The target is a DNA-binding ferritin-like protein from Lactobacillales.

Target sequence: MKFERTKEILNQLVADLSQFAAVIHQAHWYMRGPEFLTLHPMMDDYMDEINDQLDEIAERLVALDGSPYSTLQEFADHTGIKDEVGTWDRSMNERLETLVSGYRYLADLYQKGIEASGEEGDDATQDVFIAYKRDIEKNIWMIQAELGHAPNNDPAQ

Starting binder sequence: SKSKEKEEDYKELSRLTAEIRYIMYQLKKAGFSDEEVKEAFKNDPEVSELFREYLEVDKRIEENN

This is the structural model for those sequences.
Amino acid sequence: MKFERTKEILNQLVADLSQFAAVIHQAHWYMRGPEFLTLHPMMDDYMDEINDQLDEIAERLVALDGSPYSTLQEFADHTGIKDEVGTWDRSMNERLETLVSGYRYLADLYQKGIEASGEEGDDATQDVFIAYKRDIEKNIWMIQAELGHAPNNDPAQ
Amino acid sequence: SKSKEKEEDYKELSRLTAEIRYIMYQLKKAGFSDEEVKEAFKNDPEVSELFREYLEVDKRIEENN
């Protein structure tokens, strides 16, 4: 089967992007704190970006004759992103730290996709992975700045 | 009790949050940017009082956690 590892990573991303959209949505609903007016609409933008990635990743898998996960149970069964029931106990900063952690997980998965698609010669899919890793690292930078931290996207740092 | 105070504060936070979200939605629907919405909550006497109340409730929740 051509592009076997690339297609496995595409489908892993389908599950993980689906779950992470829900994580952002929960932050949107449960976020509280002095930056609420900024963060509340920002969560909408981040959720829209993740849903756009999900759509392109799933459609790329279909274009390669794959079968994307498409039920909530399939997403839950395959995602590497933890979830929990919503709560008001999390502070603004705790929610931002959770988002950074999820974005770093996705950036690492996109990097594995870049490597797999490169090895298998799927330049078209590799281009998608490169673009989205770049976008995710920008989001990490912005959220880390809200936390008063450097981006820390360079693993040698 | 802390549990009873937390329940009361979360109910108040929920009410204030819903009111703030409604105003934010109406301003964005009218074409205001995110920055203009923030300025409205700063400058309009009624809206700024709502956000001040929200911040007070949030502060109580943080102190109770």

All structures and changes in binding described here come from computation, not measurement.

The first round makes D58E in helix 3 of the binder, where Asp58 forms a salt bridge with the target's Arg32. The modelled interaction is about as strong as before. Glu58 keeps the salt bridge and also rests against Arg32 and neighboring Gly33, so the site seems to accept either length of acidic side chain. The starting design remains the template, the best design so far on which each round builds.

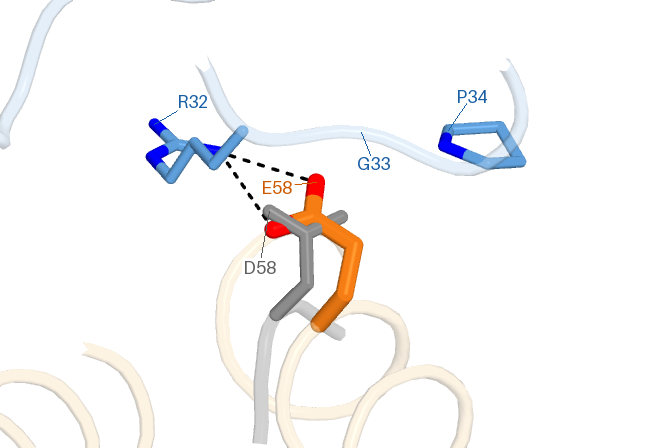
D58E beside the target's Arg32, Gly33 and Pro34, with the old side chain in gray, the new one in orange and target residues in blue. Dashes in these pictures mark polar contacts in a single prediction; the discussion ignores those that don't recur across predictions.

Round 2 tries R21D in helix 1, replacing an arginine that lies against the target's Phe36 and His40. This is predicted to strengthen binding, and Asp21 enters the template. The aspartate gives up Phe36 but stays against His40 and now hydrogen-bonds to it. A short carboxylate probably suits the histidine ring better than a long, positive side chain does.

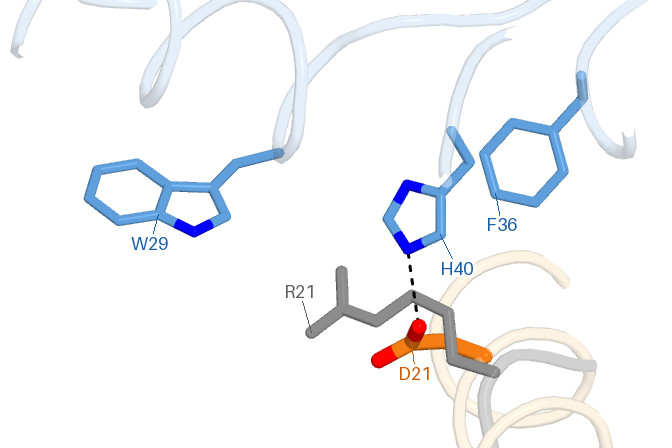
R21D with the target's Trp29, Phe36 and His40.

In helix 2, the binder's Phe41 presses against the target's Leu37, and round 3 changes it with F41N. The mutation is computed to be unfavorable and is dropped. The binder can no longer be placed reliably, so its new contacts are unknown. A small, polar amide is plausibly a poor substitute for a phenyl ring beside a leucine.

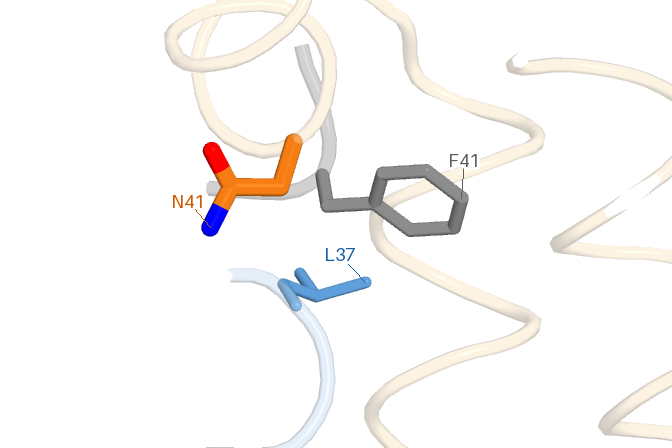
F41N next to the target's Leu37.

Round 4 combines Y54N/D58Q in helix 3. Tyr54 lies against the target's Arg32 and Phe36 and hydrogen-bonds to the backbone of Gly33, while Asp58 pairs with Arg32. The modelled interaction gets much weaker, and the template is unchanged. No dependable bound arrangement emerges. Losing an aromatic ring and a negative charge around the same arginine could explain this, but the cost cannot be divided between the mutations.

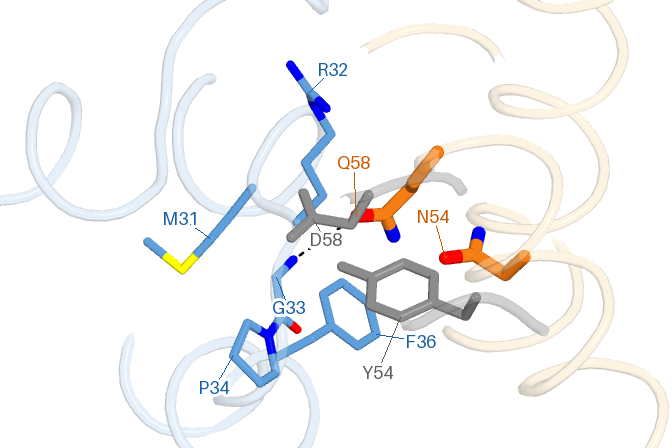
Y54N/D58Q with the target's Met31, Arg32, Gly33, Pro34 and Phe36.

Round 5 applies D58L alone, again at the aspartate that pairs with the target's Arg32. Binding is predicted to weaken, so Asp58 stays. The binder's position is too uncertain to read contacts from. Since glutamate is tolerated here and leucine is not, the negative charge is probably what this position supplies.

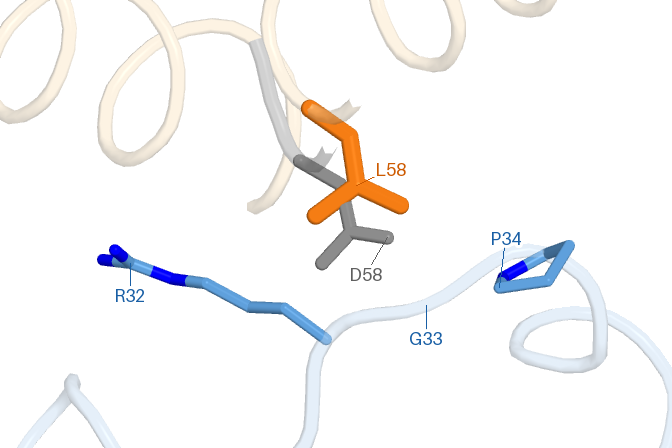
D58L near the target's Arg32, Gly33 and Pro34.

With F41W, round 6 puts a larger aromatic ring in place of the phenylalanine touching the target's Leu37. The computed effect is unfavorable, and the template keeps Phe41. Once more the model finds no convincing placement. With both asparagine and tryptophan faring worse, the position seems to need the right size and shape as well as a nonpolar surface.

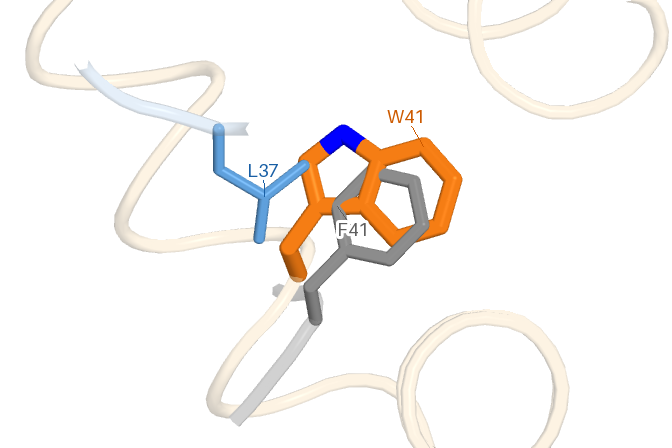
F41W alongside the target's Leu37.

Round 7 pairs L13I/D21K in helix 1. Leu13 sits against the target's Arg32 and Trp88, and Asp21 hydrogen-bonds to His40. Predicted binding is essentially unchanged, and the pair is not kept. Ile13 touches the same residues as the leucine, while Lys21 lies against Phe36 and His40 without the hydrogen bond, much as the original arginine did. Either both mutations matter little or their effects cancel.

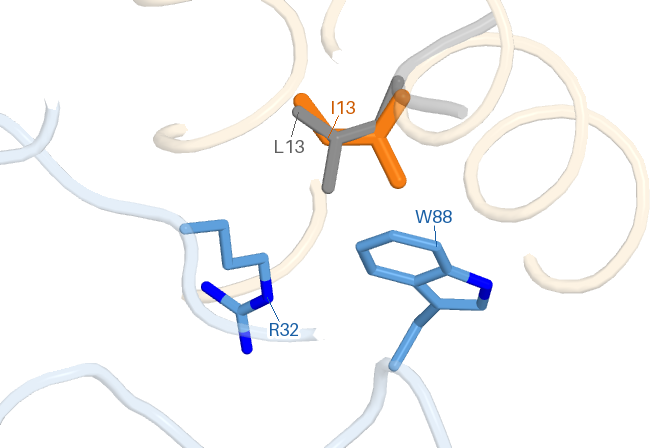
L13I with the target's Arg32 and Trp88.

Round 8 takes L13I by itself, changing only the leucine that touches the target's Arg32 and Trp88. The modelled interaction gets stronger, and Ile13 joins the template. Its partners are the same, and the binder's Lys6 and Tyr10 actually lose their salt bridge and hydrogen bond to the target's Asp89, so the contacts do not explain the gain. The comparison with round 7 does suggest that Lys21 cancelled a benefit from Ile13.

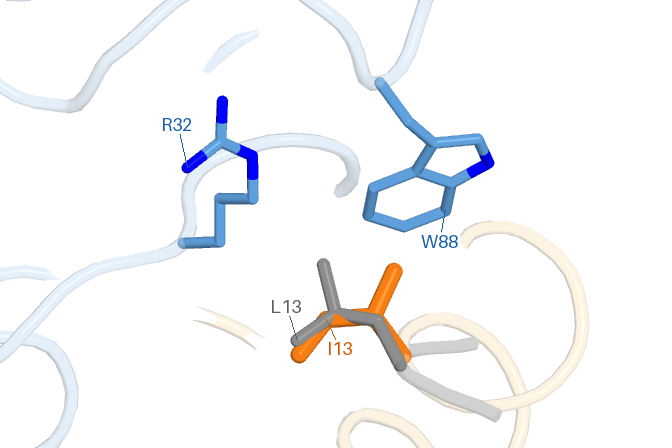
L13I shown against the target's Arg32 and Trp88.

In round 9, Y54F removes the hydroxyl through which Tyr54 hydrogen-bonds to the backbone of the target's Gly33, leaving the ring that meets Arg32 and Phe36. This is computed to be favorable and is carried forward. Phe54 keeps the ring contacts. Elsewhere, the binder's Lys6 and Tyr10 regain their bonds to the target's Asp89, and its Thr17 settles against the target's Trp88. The hydroxyl may have held the binder in a position that suited helix 1 less well.

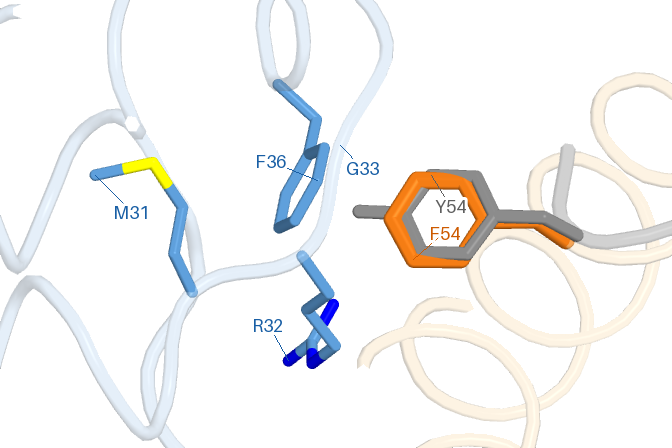
Y54F among the target's Met31, Arg32, Gly33 and Phe36.

Round 10 tests S14A, at a helix 1 serine in contact with the target's Trp88. The prediction shows no real change in binding, and Ser14 remains. Alanine touches the tryptophan too, which suggests that the serine hydroxyl contributes little.

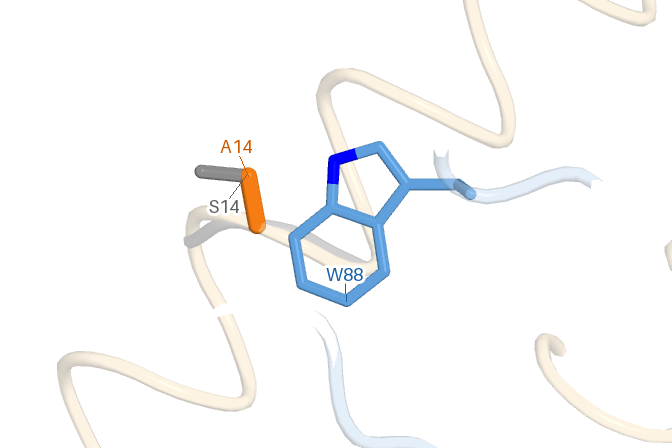
S14A beside the target's Trp88.

Round 11 introduces D34R/R60Q, in helices 2 and 3 respectively. Neither old residue touches the target consistently in the template, although in the starting design Asp34 lay against the target's Pro41 and near the like charge of Asp45. The pair is predicted to strengthen binding, and both mutations are kept. Arg34 rests on Pro41 and forms a salt bridge with Asp45. Gln60 makes no lasting contact, and the binder's Lys38 loses its packing against the target's Thr38 but retains a hydrogen bond to it. The new charge pairing is a plausible source of the gain, though neither mutation is tested alone.

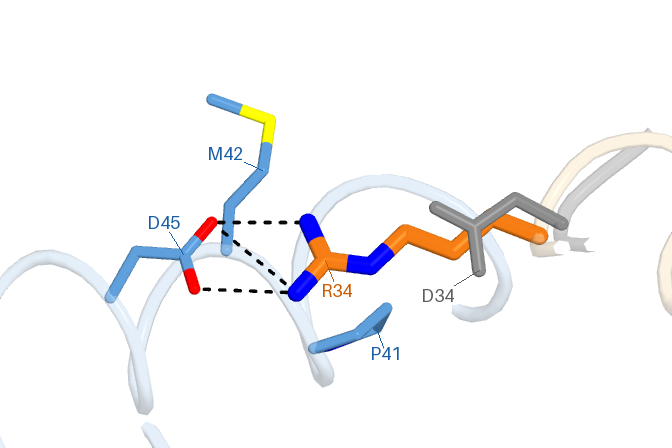
D34R with the target's Pro41, Met42 and Asp45.

R34Y, in round 12, replaces the arginine that lies on the target's Pro41 and pairs with Asp45. The modelled interaction gets weaker, so Arg34 is retained. Tyr34 turns to the target's Leu37 and Thr38, touching them and hydrogen-bonding to their backbone and to the threonine side chain. The binder's Lys38 meanwhile loses its own hydrogen bond to Thr38. The new contacts apparently do not repay the loss of that bond and the salt bridge.

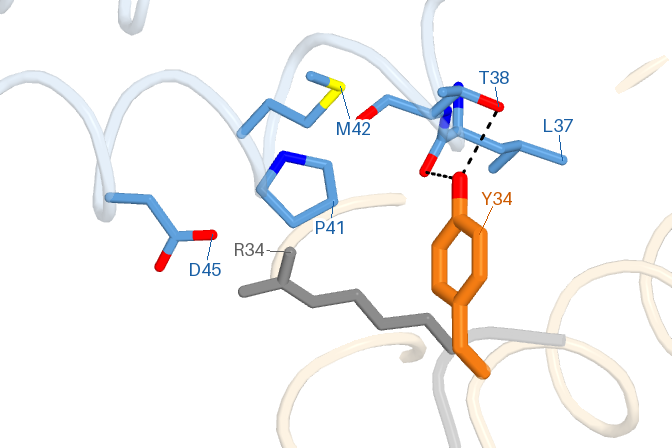
R34Y with the target's Leu37, Thr38, Pro41, Met42 and Asp45.

Round 13 makes T17A in helix 1, where the threonine contacts the target's Phe36 and Trp88. The mutation is computed to be roughly neutral and is not adopted. Ala17 only grazes those rings and the target's Met31, so close packing from this position appears to be dispensable.

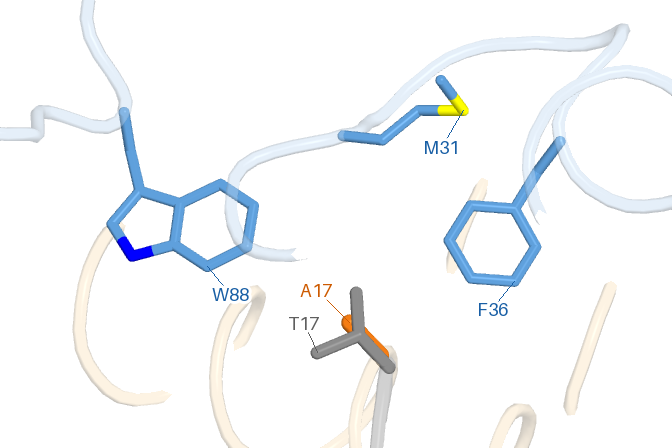
T17A near the target's Met31, Phe36 and Trp88.

Round 14 turns to Y25K, at a helix 1 tyrosine with no regular partner on the target. Predicted binding stays about level, and the template keeps Tyr25. The lysine finds no partner either, as fits a position outside the interface.

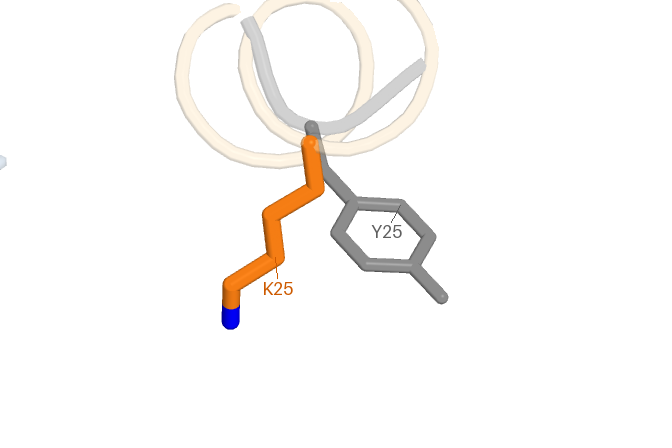
Y25K, with no target residue close enough to be drawn.

In helix 2, the binder's Lys38 lies along the target's Leu37 and hydrogen-bonds to Thr38. Round 15 changes it with K38I, which is predicted to weaken binding and is set aside. Ile38 still meets Leu37 but cannot make the hydrogen bond, and the binder's Arg34 comes away from the target's Pro41. Lysine probably suits this spot because it offers both a hydrocarbon stem and a polar tip.

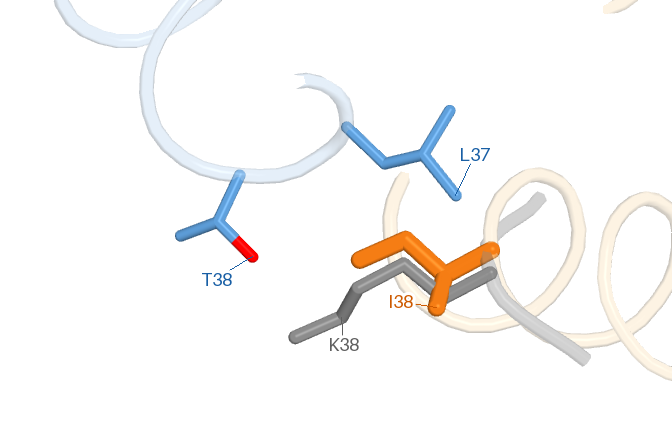
K38I beside the target's Leu37 and Thr38.

Round 16 tries R34M, putting a long, uncharged side chain in place of the arginine that meets the target's Pro41 and Asp45. The change is computed to be unfavorable, and Arg34 stays. Met34 merely brushes the target's Leu37 and Pro41 and has no charge to offer Asp45. Taken with the tyrosine result, this points to the salt bridge as a main reason arginine suits the position.

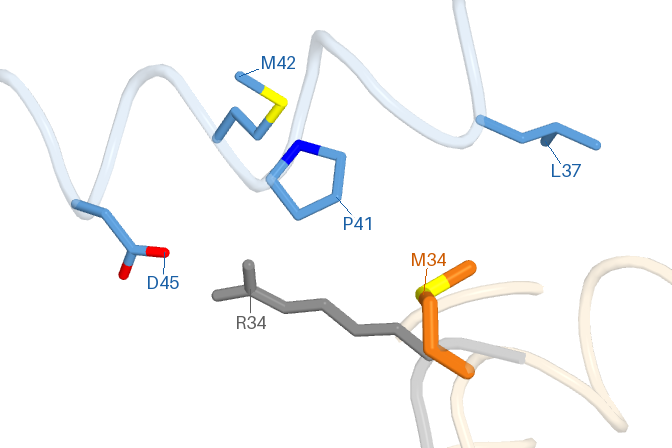
R34M with the target's Leu37, Pro41, Met42 and Asp45.

Round 17 brings T17Y to the threonine touching the target's Phe36 and Trp88. The modelled interaction gets neither appreciably stronger nor weaker, leaving Thr17 in the template. Tyr17 lies against the target's Trp29, Phe36, His40 and Trp88, and hydrogen-bonds to His40 and the backbone of His28. The binder's Phe51 and Leu55 also gain contact with the target's Phe36 and Gly33, respectively. However, Asp21 loses its hold on His40 entirely, so the tyrosine may largely be trading one set of interactions for another.

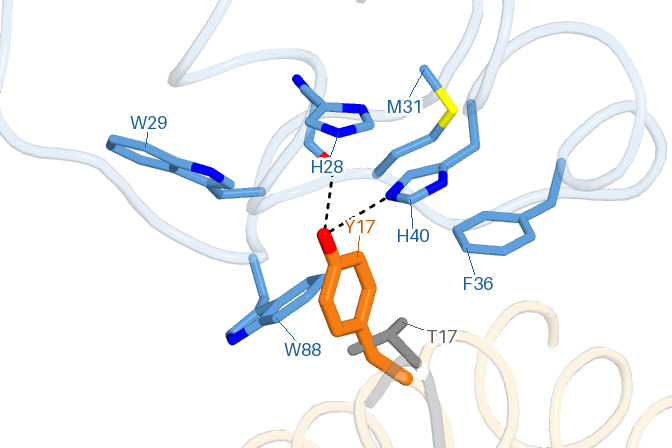
T17Y among the target's His28, Trp29, Met31, Phe36, His40 and Trp88.

Round 18 combines D21L/L55R. Asp21 hydrogen-bonds to the target's His40, and Leu55, in helix 3, rests on the target's Pro34. Binding is predicted to weaken sharply, and both mutations are discarded. Leu21 touches Phe36 and His40 without a hydrogen bond, while Arg55 still meets Pro34. Along helix 1, Tyr10, Thr17 and Met24 lose their packing against the target's Asp89, Trp88 and Phe36, respectively. The missing hydrogen bond and a new positive charge near the target's Arg32 could each contribute, but this round cannot separate them.

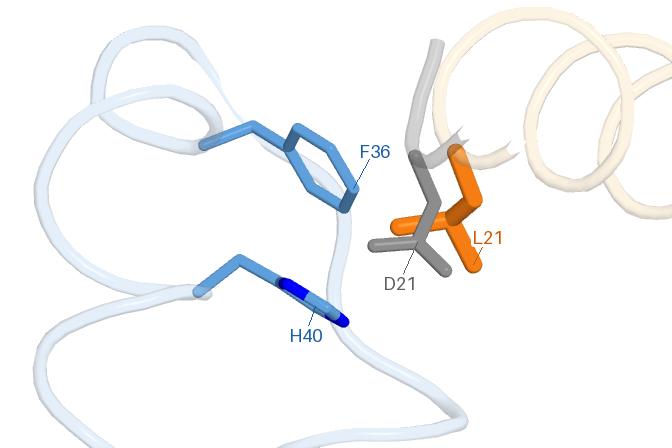
D21L with the target's Phe36 and His40.

Round 19 applies F54Y, returning a hydroxyl to the ring that lies against the target's Arg32 and Phe36. The modelled interaction gets weaker, so Phe54 is kept. The hydrogen bond to the backbone of the target's Gly33 reappears, but the binder's Lys6 and Tyr10 lose their bonds to Asp89, and Thr17 leaves Trp88. This mirrors round 9 and supports the inference that a local hydrogen bond can cost better contacts elsewhere.

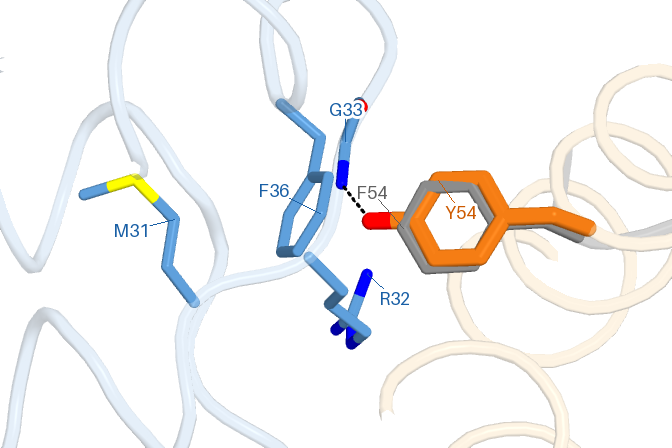
F54Y with the target's Met31, Arg32, Gly33 and Phe36.

The best design overall is the template from round 11, carrying L13I/R21D/D34R/Y54F/R60Q. It is predicted to bind much more strongly than the starting design, and its interface is modelled with confidence.

Final binder sequence: SKSKEKEEDYKEISRLTAEIDYIMYQLKKAGFSREEVKEAFKNDPEVSELFREFLEVDKQIEENN

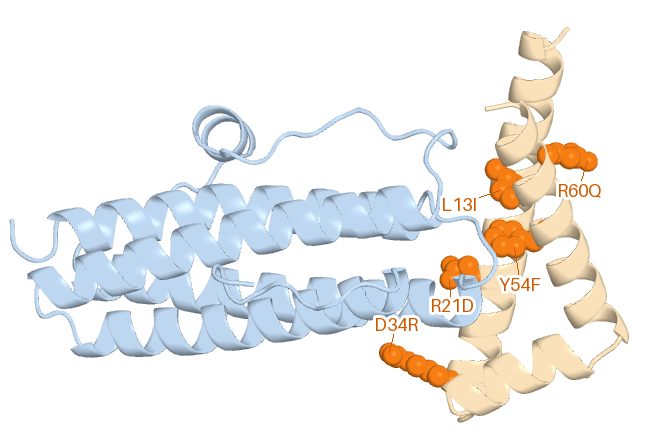
The whole final complex, with the target in pale blue, the binder in pale orange and the side chains that differ from the start as orange spheres.

Against this target, the predictions favor a nonpolar center bordered by well-matched polar groups. The target's Phe36 and Leu37 are covered by the binder's Ile20, Met24, Phe41, Phe51 and Phe54, with Leu55 on the target's Pro34. Phenylalanine is preferred to asparagine or tryptophan at binder position 41, and to tyrosine at 54. Isoleucine is preferred to leucine at 13, against the target's Arg32 and Trp88.

Around that center, the favored binder has an acidic residue at 58 for the target's Arg32, aspartate at 21 for His40, arginine at 34 for Asp45, and lysine at 38 for Leu37 and Thr38. The binder's Glu62 also pairs with Arg32, and its Lys6 and Tyr10 engage Asp89, though these are never varied. Binder positions 14, 17 and 25 tolerate the substitutions tried, with no predicted gain.

The predictions argue against replacing the charged side chains at 34, 38 and 58 with nonpolar ones, against a long, positive residue at 21, and against the pairs Y54N/D58Q and D21L/L55R. They also discourage adding a hydrogen bond or extra bulk that displaces useful contacts elsewhere in the interface.